The target was a probable molybdenum cofactor guanylyltransferase from Exiguobacterium.

Target sequence: MIGIVLAGGRSRRFGSPKWQARYQGASFEERARQTLVSTTTAQWSVVPAGMVTDDYQLEDTFEWRGMGPLAGIVTVMRQKPDDWYAVCACDTPLLPSEVYERLALERDGRPVVAVADDRLHPLIALYPRSMLPRFEDALRRGERAVMPHVAAATIVTFDERDWFKNVNTPSEYAAVLRKEVD

Starting antibody Fv, with its heavy chain (HC) and light chain (LC) each numbered sequentially: VH: EVQLVESGGGLVQPGRSLRLSCTASGFTFSDSYMSWVRQAPGKGLEWVAEIAIKSSGYHTEYAESVKGRFTISRDDSKSIVYLQMNSLRTEDTALYYCTRFIDYEKLEQYGEEEGDSVWGKGTTVTVSS VL: DIQMTQSPSSVSASVGDRVTITCRASQSISYELNWYQQKPGKAPKLLIYAANTLQSGVPSRFSGSGSGTDFTLTISSLQPEDFASYFCQQDYSKILTFGGGTKVEME

Here is the predicted structure of the unmutated complex.
């Protein structure tokens, strides 16, 4: 299984590129890659165009550049063939590798998606390569959203809500640095 | 259908106060930042204020022209955002829009209902003697 | 605050004309620029976000370009429904700012 880290663009509410923010000596990108290591044979980061600095980093294919996380998933699927792909976004820096270990046990040919606090996380999920044509069709129609593709996904529910805490603002980041969780 | 509906506009004298309300429907209001934008008659658009969500501590930001006089707030149980306008001046005369600005991550992850730009029709505030 | 300087303030044009509107930021805002259309008596409508990405349902005659400080909105062949005011807006900063607007009116 191949790992995909989605290192998206900057959020104005965070004030700088989130994927470069640091926690416990590693960037959010590095932490996401580390979270995927136990279940994947390789980890590829999709970074903003012009920001590639390392061998494990890719930018979107020219056809779908700037079309978000679905385009990033397609980019890795096309360039790095395997049967399954583990997806991790950079905005959940507390996410442990156990999440992906549990998701991997439930692979049955459909996407496998994490749910925590009654919220479905389509970017904490496993996708089979067989979905590649479907994703390409959607991108050709200009459809960027990931959620429509997980309607029939296998769901794995997690009680550990704090693992899934998003970091999108300086105050959320400060809370994580102090290890306080609301 | 995603909708924003403003109310509470009217004619007031300088120095007085007014509270605007905006009722939201058709999306997950508690997960959305909300904003007010105003447009004086025959003029351009001016961003006024923004309020964050609960996980961000309901942080607020204000344009310098209204800071200290206006207060944005929200009630997530009712899906309402408010703008309390104190010490009103004639230059505060405008059409006030409630808006949800585009959120790229939500648009790309959840689709247009959660991430797209949404504007109300606005409510008119006139400050004059 | 990031000042957005938009030009021209108005343009008189005919159906079929190519119209170009420019927007300059007082500092680099990367690609974080949006374009809105506003018709009289209506709320603004988002046309383009992230400098060059067309919003769903926006005709392909609209295009956006630029990055950093200099941005352009182009209407390749003006249609009757395109006579309106146009605004750029940066969302790079926590403090949002709009350009002064460009009124596109019938010659």
């Amino acid at each position: 299984m191949i790992g995909i880290v989605l290192a998206g663009g900057r959020s104005r509410r965070f004030g700088s590129p989130k994927w470069q923010a640091r926690y416990q000596g590693a960037s959010f990108e590095e932490r996401a890659r580390q979270t995927l290591v136990s279940t994947t044979t390789a980890q590829w980061s999709v970074v903003p165009a012009g920001m590639v600095t390392d061998d494990y980093q890719l930018e979107d294919t020219f056809e779908w550049r700037g079309m978000g996380p679905l385009a990033g998933i397609v980019t890795v699927m096309r360039q790095k063939p395997d049967d399954w792909y583990a997806v991790c976004a950079c905005d959940t820096p507390l996410l442990p590798s156990e999440v992906y270990e549990r998701l991997a046990l439930e692979r049955d040919g459909r996407p496998v998606v994490a749910v925590a606090d009654d919220r479905l996380h389509p970017l904490i999920a496993l996708y089979p390569r067989s979905m590649l044509p479907r994703f390409e069709d959607a991108l050709r129609r200009g459809e960027r959203a990931v959620m429509p593709h997980v309607a029939a996904a296998t769901i794995v529910t997690f009680d550990e809500r704090d693992w899934f805490k998003n970091v999108n603002t300086p105050s959320e980041y400060a809370a994580v640095l102090r290890k306080e969780v609301d | 259908e995603v909708q924003l509906v403003e109310s509470g506009g009217g004619l007031v004298q300088p120095g007085r106060s007014l509270r605007l309300s905006c009722t939201a429907s058709g999306f997950t209001f508690s997960d959305s930042y909300m904003s007010w934008v105003r447009q004086a008659p025959g003029k351009g658009l001016e961003w006024v204020a923004e309020i964050a969500i609960k996980s961000s501590g309901y942080h607020t930001e204000y344009a310098e022209s209204v800071k200290g006089r206006f207060t944005i707030s929200r009630d997530d149980s009712k899906s309402i955002v408010y703008l309390q306008m104190n010490s009103l001046r004639t230059e505060d005369t405008a059409l006030y829009y409630c808006t949800r600005f585009i959120d790229y991550e939500k648009l790309e992850q959840y689709g247009e209902e959660e991430g797209d730009s949404v504007w109300g029709k606005g409510t008119t505030v006139t400050v004059s003697s | 605050d990031i000042q957005m300087t938009q030009s021209p303030s108005s343009v008189s044009a005919s159906v079929g004309d190519r119209v170009t509107i420019t927007c300059r930021a007082s500092q680099s805002i990367s690609y974080e620029l949006n374009w809105y259309q506003q018709k009289p008596g209506k709320a603004p409508k988002l046309l383009i976000y992230a400098a060059n990405t067309l919003q769903s349902g926006v005709p392909s005659r609209f295009s956006g370009s630029g990055s950093g400080t200099d941005f352009t909105l182009t209407i390749s062949s003006l249609q009757p429904e395109d006579f309106a005011s146009y605004f750029c807006q940066q969302d790079y900063s926590k403090i949002l700012t709009f350009g002064g607007g460009t009124k596109v009116e019938m010659e």

All structures and binding outcomes here were predicted by computation, and none was measured.

Mutating HC Gln109 to Trp was predicted to impair binding severely. In the starting design, this CDR-H3 glutamine rested against target Leu123 while its backbone hydrogen-bonded to the backbone of target Val146 and Met147. With tryptophan, the antibody could not be placed reliably on the target. The bulky ring may not have fitted where the chains ran so close together. The starting design remained the template, the best design so far and the basis for the next variant.

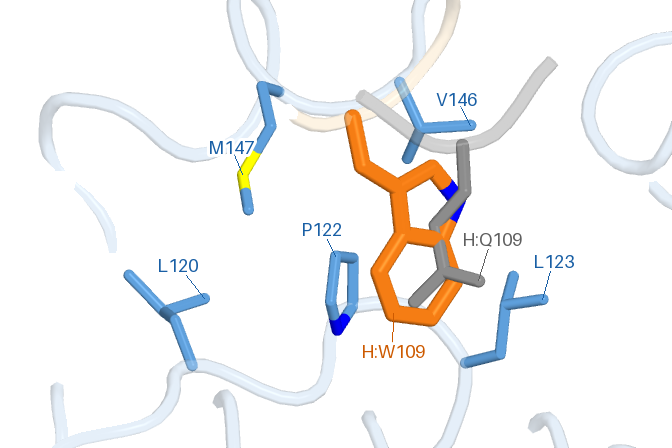
HC Gln109 to Trp, with the old side chain in gray, the new one in orange, and target residues including Leu123, Val146 and Met147 in blue. Only one of the repeated predictions is pictured each time, with dashes for its possible hydrogen bonds; a bond that most other predictions lack is treated as absent in the text.

HC Tyr104 to Leu, also in CDR-H3, was predicted to improve binding. The tyrosine had made no consistent contact with the target, and the leucine only grazed target Arg144. Elsewhere, HC Glu50 lost its salt bridge to target Arg13, so the contacts did not explain the gain. This variant became the template.

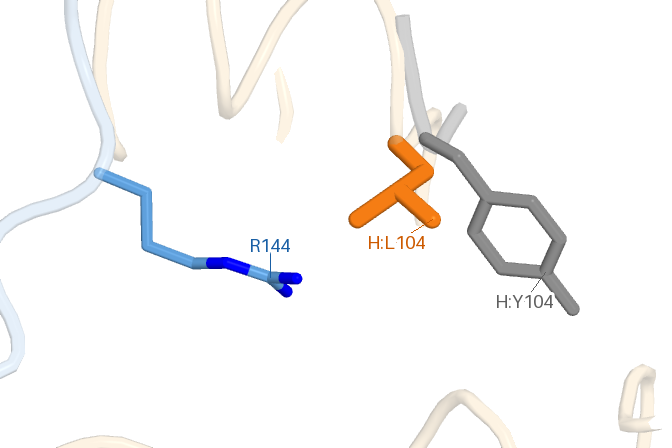
HC Tyr104 to Leu, shown with target Arg144.

Combining HC Gly57 to Asp with HC Gln109 to Glu improved predicted binding. In CDR-H2, the glycine had lacked a steady partner, whereas the aspartate lightly touched target Ser171. HC Glu109 kept the glutamine's backbone hydrogen bonds and its contact with target Leu123, and also reached target Pro122. Glutamate is nearly the same shape as glutamine, and extra negative charge plausibly suited this arginine-rich site, but neither mutation could be credited alone. Both were carried forward.

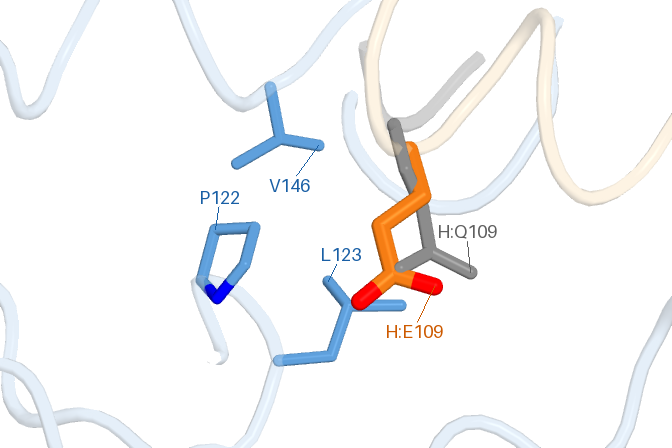
HC Gln109 to Glu beside target Pro122, Leu123 and Val146.

Changing HC Glu108 to Leu left predicted binding about the same. The CDR-H3 glutamate had lain against target Gly68 and Pro69 and formed a salt bridge with target Arg144. Leucine packed against Pro69 and Arg144 and preserved the backbone hydrogen bond to target Val146. Nonpolar packing may have made up for the lost charge pair. The template kept its glutamate.

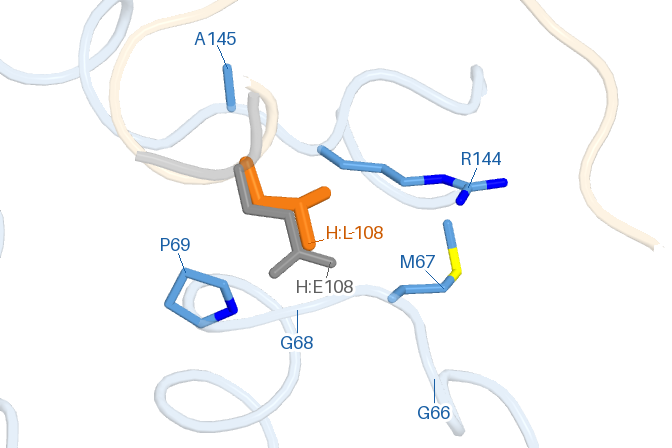
HC Glu108 to Leu near target Gly68, Pro69 and Arg144.

At the same position, HC Glu108 to Asp was predicted to impair binding. Aspartate retained the contacts with target Gly68 and Pro69, the salt bridge to Arg144 and the backbone bond to Val146, so no missing interaction accounted for the result. Since leucine had been tolerated, reach may have mattered more than charge, with the shorter aspartate making the same contacts less comfortably. The mutation was dropped.

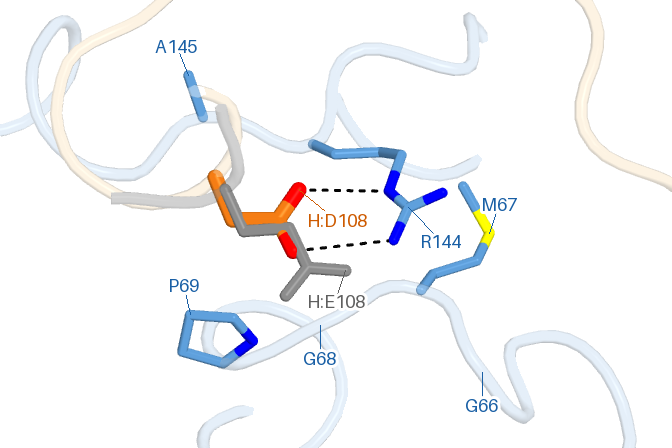
HC Glu108 to Asp near target Gly68, Pro69 and Arg144.

A variant with HC Leu107 to Asn was predicted to improve binding. The CDR-H3 leucine had only brushed target Ala145. Asparagine settled against target Pro69 and Arg144 and hydrogen-bonded to the Arg144 backbone, something a leucine side chain cannot do.

The antibody also shifted on the target. HC Glu105 gained contact with target Arg13, and HC Glu108 came to lie against target Arg10, hydrogen-bonding to its backbone. In exchange, HC Asp31 lost its salt bridge to target Arg119, and HC Ser55 let go of target Glu172. The benefit may therefore have come from the rearrangement as well as the new amide. This variant became the template.

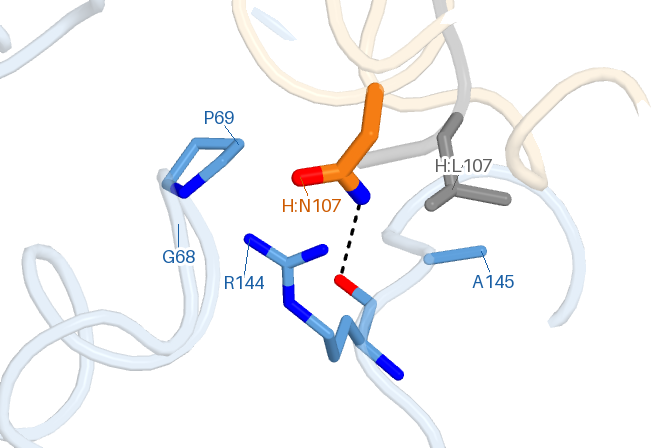
HC Leu107 to Asn with target Gly68, Pro69, Arg144 and Ala145.

Predicted binding was sharply impaired by HC Asp103 to Trp. This CDR-H3 aspartate had formed a salt bridge with target Arg13, and the variant yielded no trustworthy bound arrangement. Losing the charge, adding a large ring, or both could have been responsible. The template was unchanged.

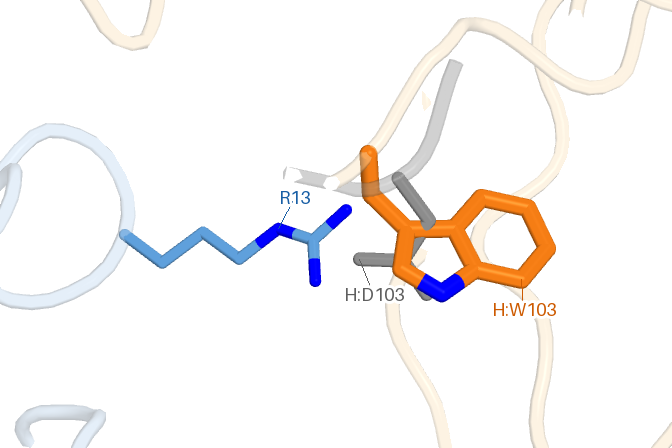
HC Asp103 to Trp beside target Arg13, with the variant laid onto the template's pose.

HC Gly111 to Leu, further along CDR-H3, was predicted to impair binding greatly. In the template's shifted pose, it was this glycine that hydrogen-bonded to the backbone of target Val146 and Met147. Leucine made no stable contact, and the hydrogen bonds from HC Asp57 to target Ser171 and from HC Asn107 to target Arg144 also disappeared. New contacts from HC Glu105 did not compensate. Having no side chain probably let glycine bring the backbones close enough to pair, and it stayed in the template.

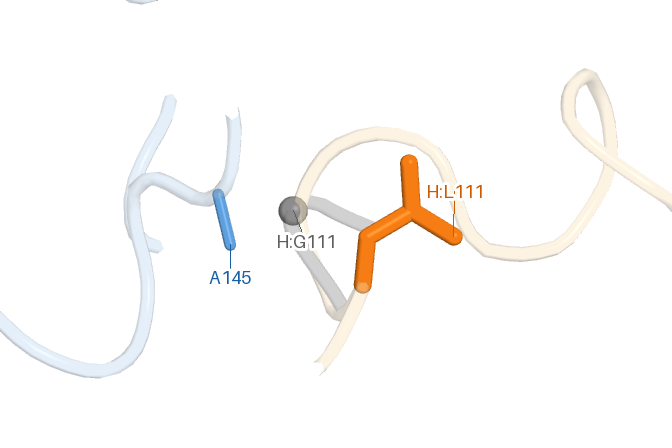
HC Gly111 to Leu near target Ala145, with the old binder laid onto the new pose.

Next door, HC Tyr110 to Gly was predicted to impair binding. The tyrosine had leaned against target Arg119 and Asn166, while glycine made only glancing contact with target Pro122 and Leu123. An aromatic ring offers a broad face to flat groups such as those of arginine and asparagine, and removing it probably cost useful packing. Tyrosine was retained.

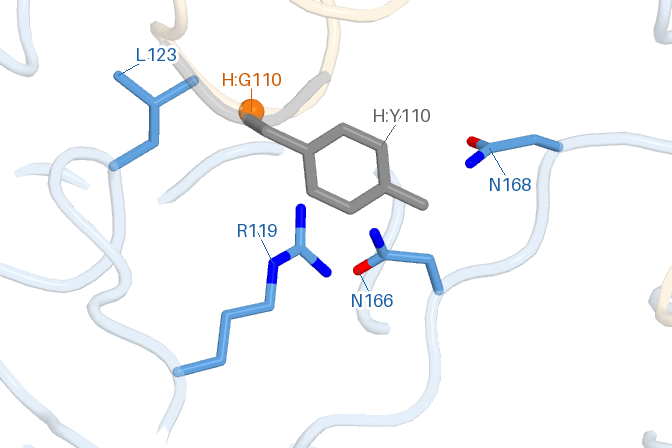
HC Tyr110 to Gly among target Arg119, Leu123, Asn166 and Asn168.

Together, HC Asp57 to Arg and HC Glu113 to Asp impaired predicted binding. The CDR-H2 aspartate had hydrogen-bonded to target Ser171, whereas arginine brought a positive charge close to target Arg178. In CDR-H3, shortening HC Glu113 removed a faint contact with target Ala145. The pose shifted too, restoring the earlier HC Asp31 and Ser55 interactions but separating HC Asn107 from target Arg144. Charge repulsion was a plausible contributor, though the mutations were not tested separately. Neither was kept.

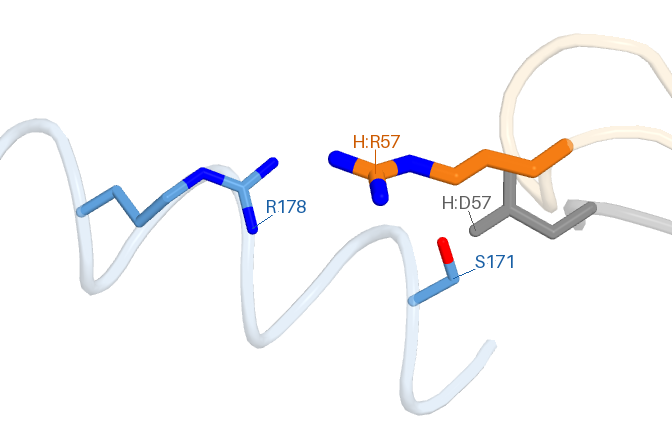
HC Asp57 to Arg with target Ser171 and Arg178.

LC Tyr92 to Arg, in CDR-L3, made no appreciable difference to predicted binding. Both side chains only skimmed target Arg12, suggesting that this position contributed little in the template's pose. LC Thr53 lost its contact with target Arg144 without an evident penalty. The template stayed as it was.

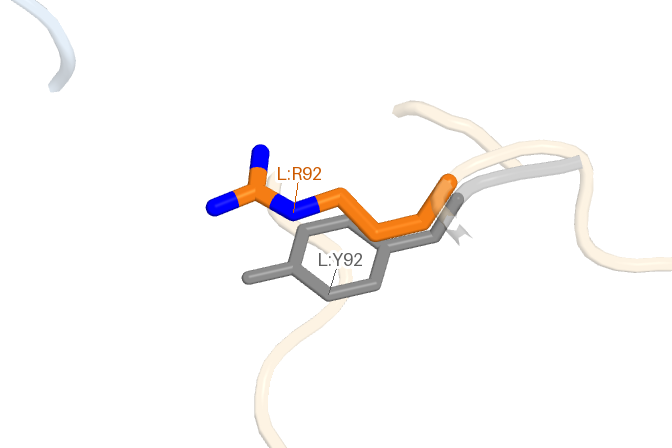
LC Tyr92 to Arg, with no target residue close enough to be drawn.

The mutation HC Glu108 to Trp was predicted to impair binding. In this template, the glutamate held target Arg10 through a salt bridge, packing and a hydrogen bond to its backbone. Tryptophan instead lay among target Leu6, Gly9, Pro69, Ala89 and Leu123, a seemingly suitable nonpolar setting. However, HC Asn107 lost its hold on target Arg144, and HC Glu109 lost a salt bridge to target Lys18. The added packing apparently did not repay the polar interactions it displaced, and the variant was set aside.

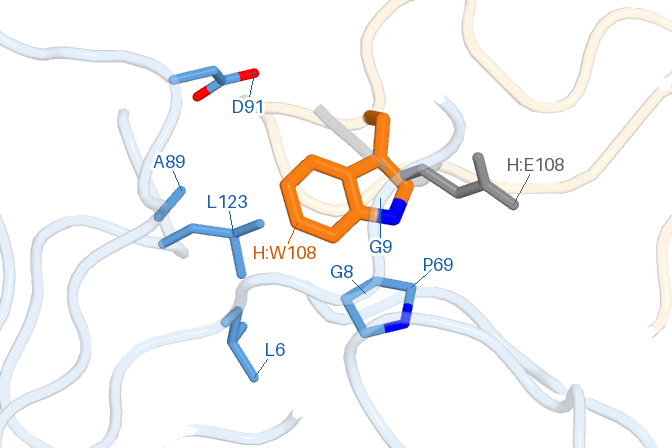
HC Glu108 to Trp among target residues including Leu6, Gly9, Pro69, Ala89 and Leu123.

Pairing HC Glu50 to Gln with HC Glu109 to Gln was predicted to impair binding severely. Each mutation removed a negative charge while roughly preserving shape. In CDR-H2, position 50 lost its salt bridge to target Arg12, and LC Leu96 lost contact with that arginine as well. HC Gln109 still hydrogen-bonded to target Asn168 and no longer put a like charge near target Asp91, but it gave up the salt bridge to target Lys18. This suggested that at least one of the charge pairs mattered a great deal, without showing which. Both glutamates stayed.

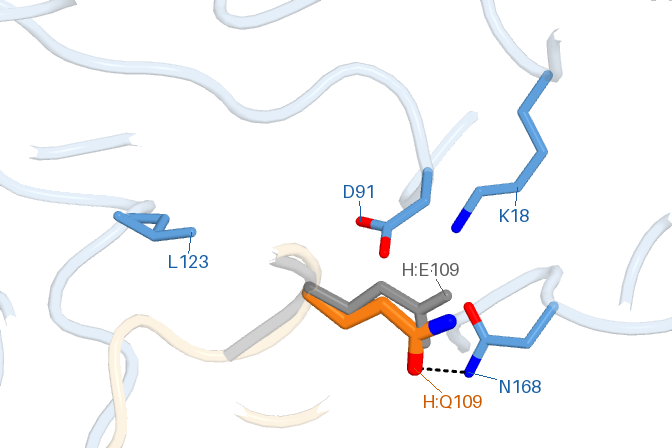
HC Glu109 to Gln with target Lys18, Asp91, Leu123 and Asn168.

A variant carrying HC Tyr110 to Asp and LC Glu32 to Met was predicted to impair binding. The aspartate replaced the ring's packing with a salt bridge to target Arg119 and a hydrogen bond to target Asn166. In CDR-L1, methionine still lay against target Arg10 but could not keep the glutamate's salt bridge, and neighboring LC Tyr31 lost contact with target Arg65. The new polar bonds seemed insufficient to offset the missing ring, the missing LC charge, or both. Neither mutation entered the template.

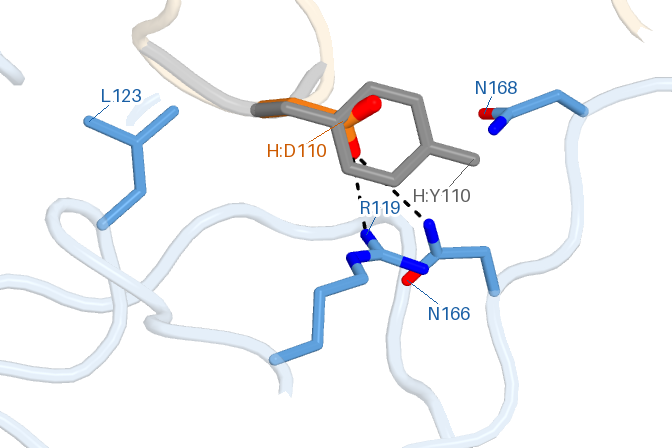
HC Tyr110 to Asp among target Arg119, Leu123, Asn166 and Asn168.

With HC Tyr110 to His and LC Ala50 to Val, predicted binding was essentially unchanged. Histidine exchanged the tyrosine's firmer packing for light contacts with target Pro122, Leu123, Met147 and Asn166. In CDR-L2, valine sat against target Arg144, which alanine had only just reached, and the backbone of LC Asp91 gained a hydrogen bond to target Arg10. A loss at one position may have balanced a gain at the other, or both may have been neutral. The template was retained.

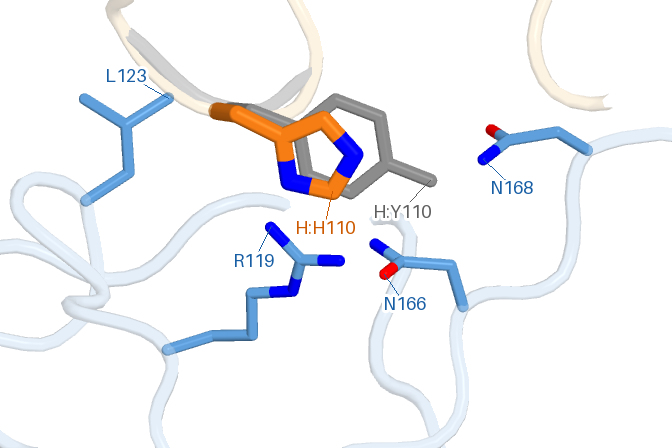
HC Tyr110 to His among target Arg119, Leu123, Asn166 and Asn168.

The best design overall carried HC Gly57 to Asp, Tyr104 to Leu, Leu107 to Asn and Gln109 to Glu. Together these were predicted to improve binding greatly over the start, with moderate confidence in the modelled interface.

Its sequence was: VH: EVQLVESGGGLVQPGRSLRLSCTASGFTFSDSYMSWVRQAPGKGLEWVAEIAIKSSDYHTEYAESVKGRFTISRDDSKSIVYLQMNSLRTEDTALYYCTRFIDLEKNEEYGEEEGDSVWGKGTTVTVSS VL: DIQMTQSPSSVSASVGDRVTITCRASQSISYELNWYQQKPGKAPKLLIYAANTLQSGVPSRFSGSGSGTDFTLTISSLQPEDFASYFCQQDYSKILTFGGGTKVEME

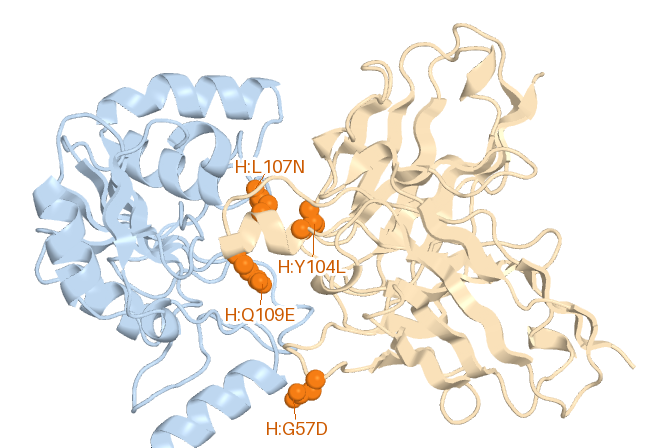
The whole final complex, with the target in pale blue, the binder in pale orange and the side chains that differ from the start as orange spheres.

Against this target, the predictions favored an acidic binder with CDR-H3 carrying most of the interface. HC Asp103 and Glu105 paired with target Arg13, HC Glu108 and LC Glu32 with target Arg10, HC Glu50 with target Arg12, and HC Glu109 with target Lys18. HC Glu112 and Glu114 met target Arg119 and Arg144, though these two positions were never varied. Alongside those charges, the predictions favored glycine at HC 111 for backbone pairing, a small hydrogen-bonding amide at HC 107, a ring at HC 110 and leucine over tyrosine at HC 104. Aspartate at HC 57 had support only from paired mutations.

The predictions argued against tryptophan at HC 103, 108 or 109, bulk at HC 111, and shortening HC Glu108 to aspartate. Less directly, they also disfavored a positive charge at HC 57 and neutralizing HC Glu50 and Glu109 together.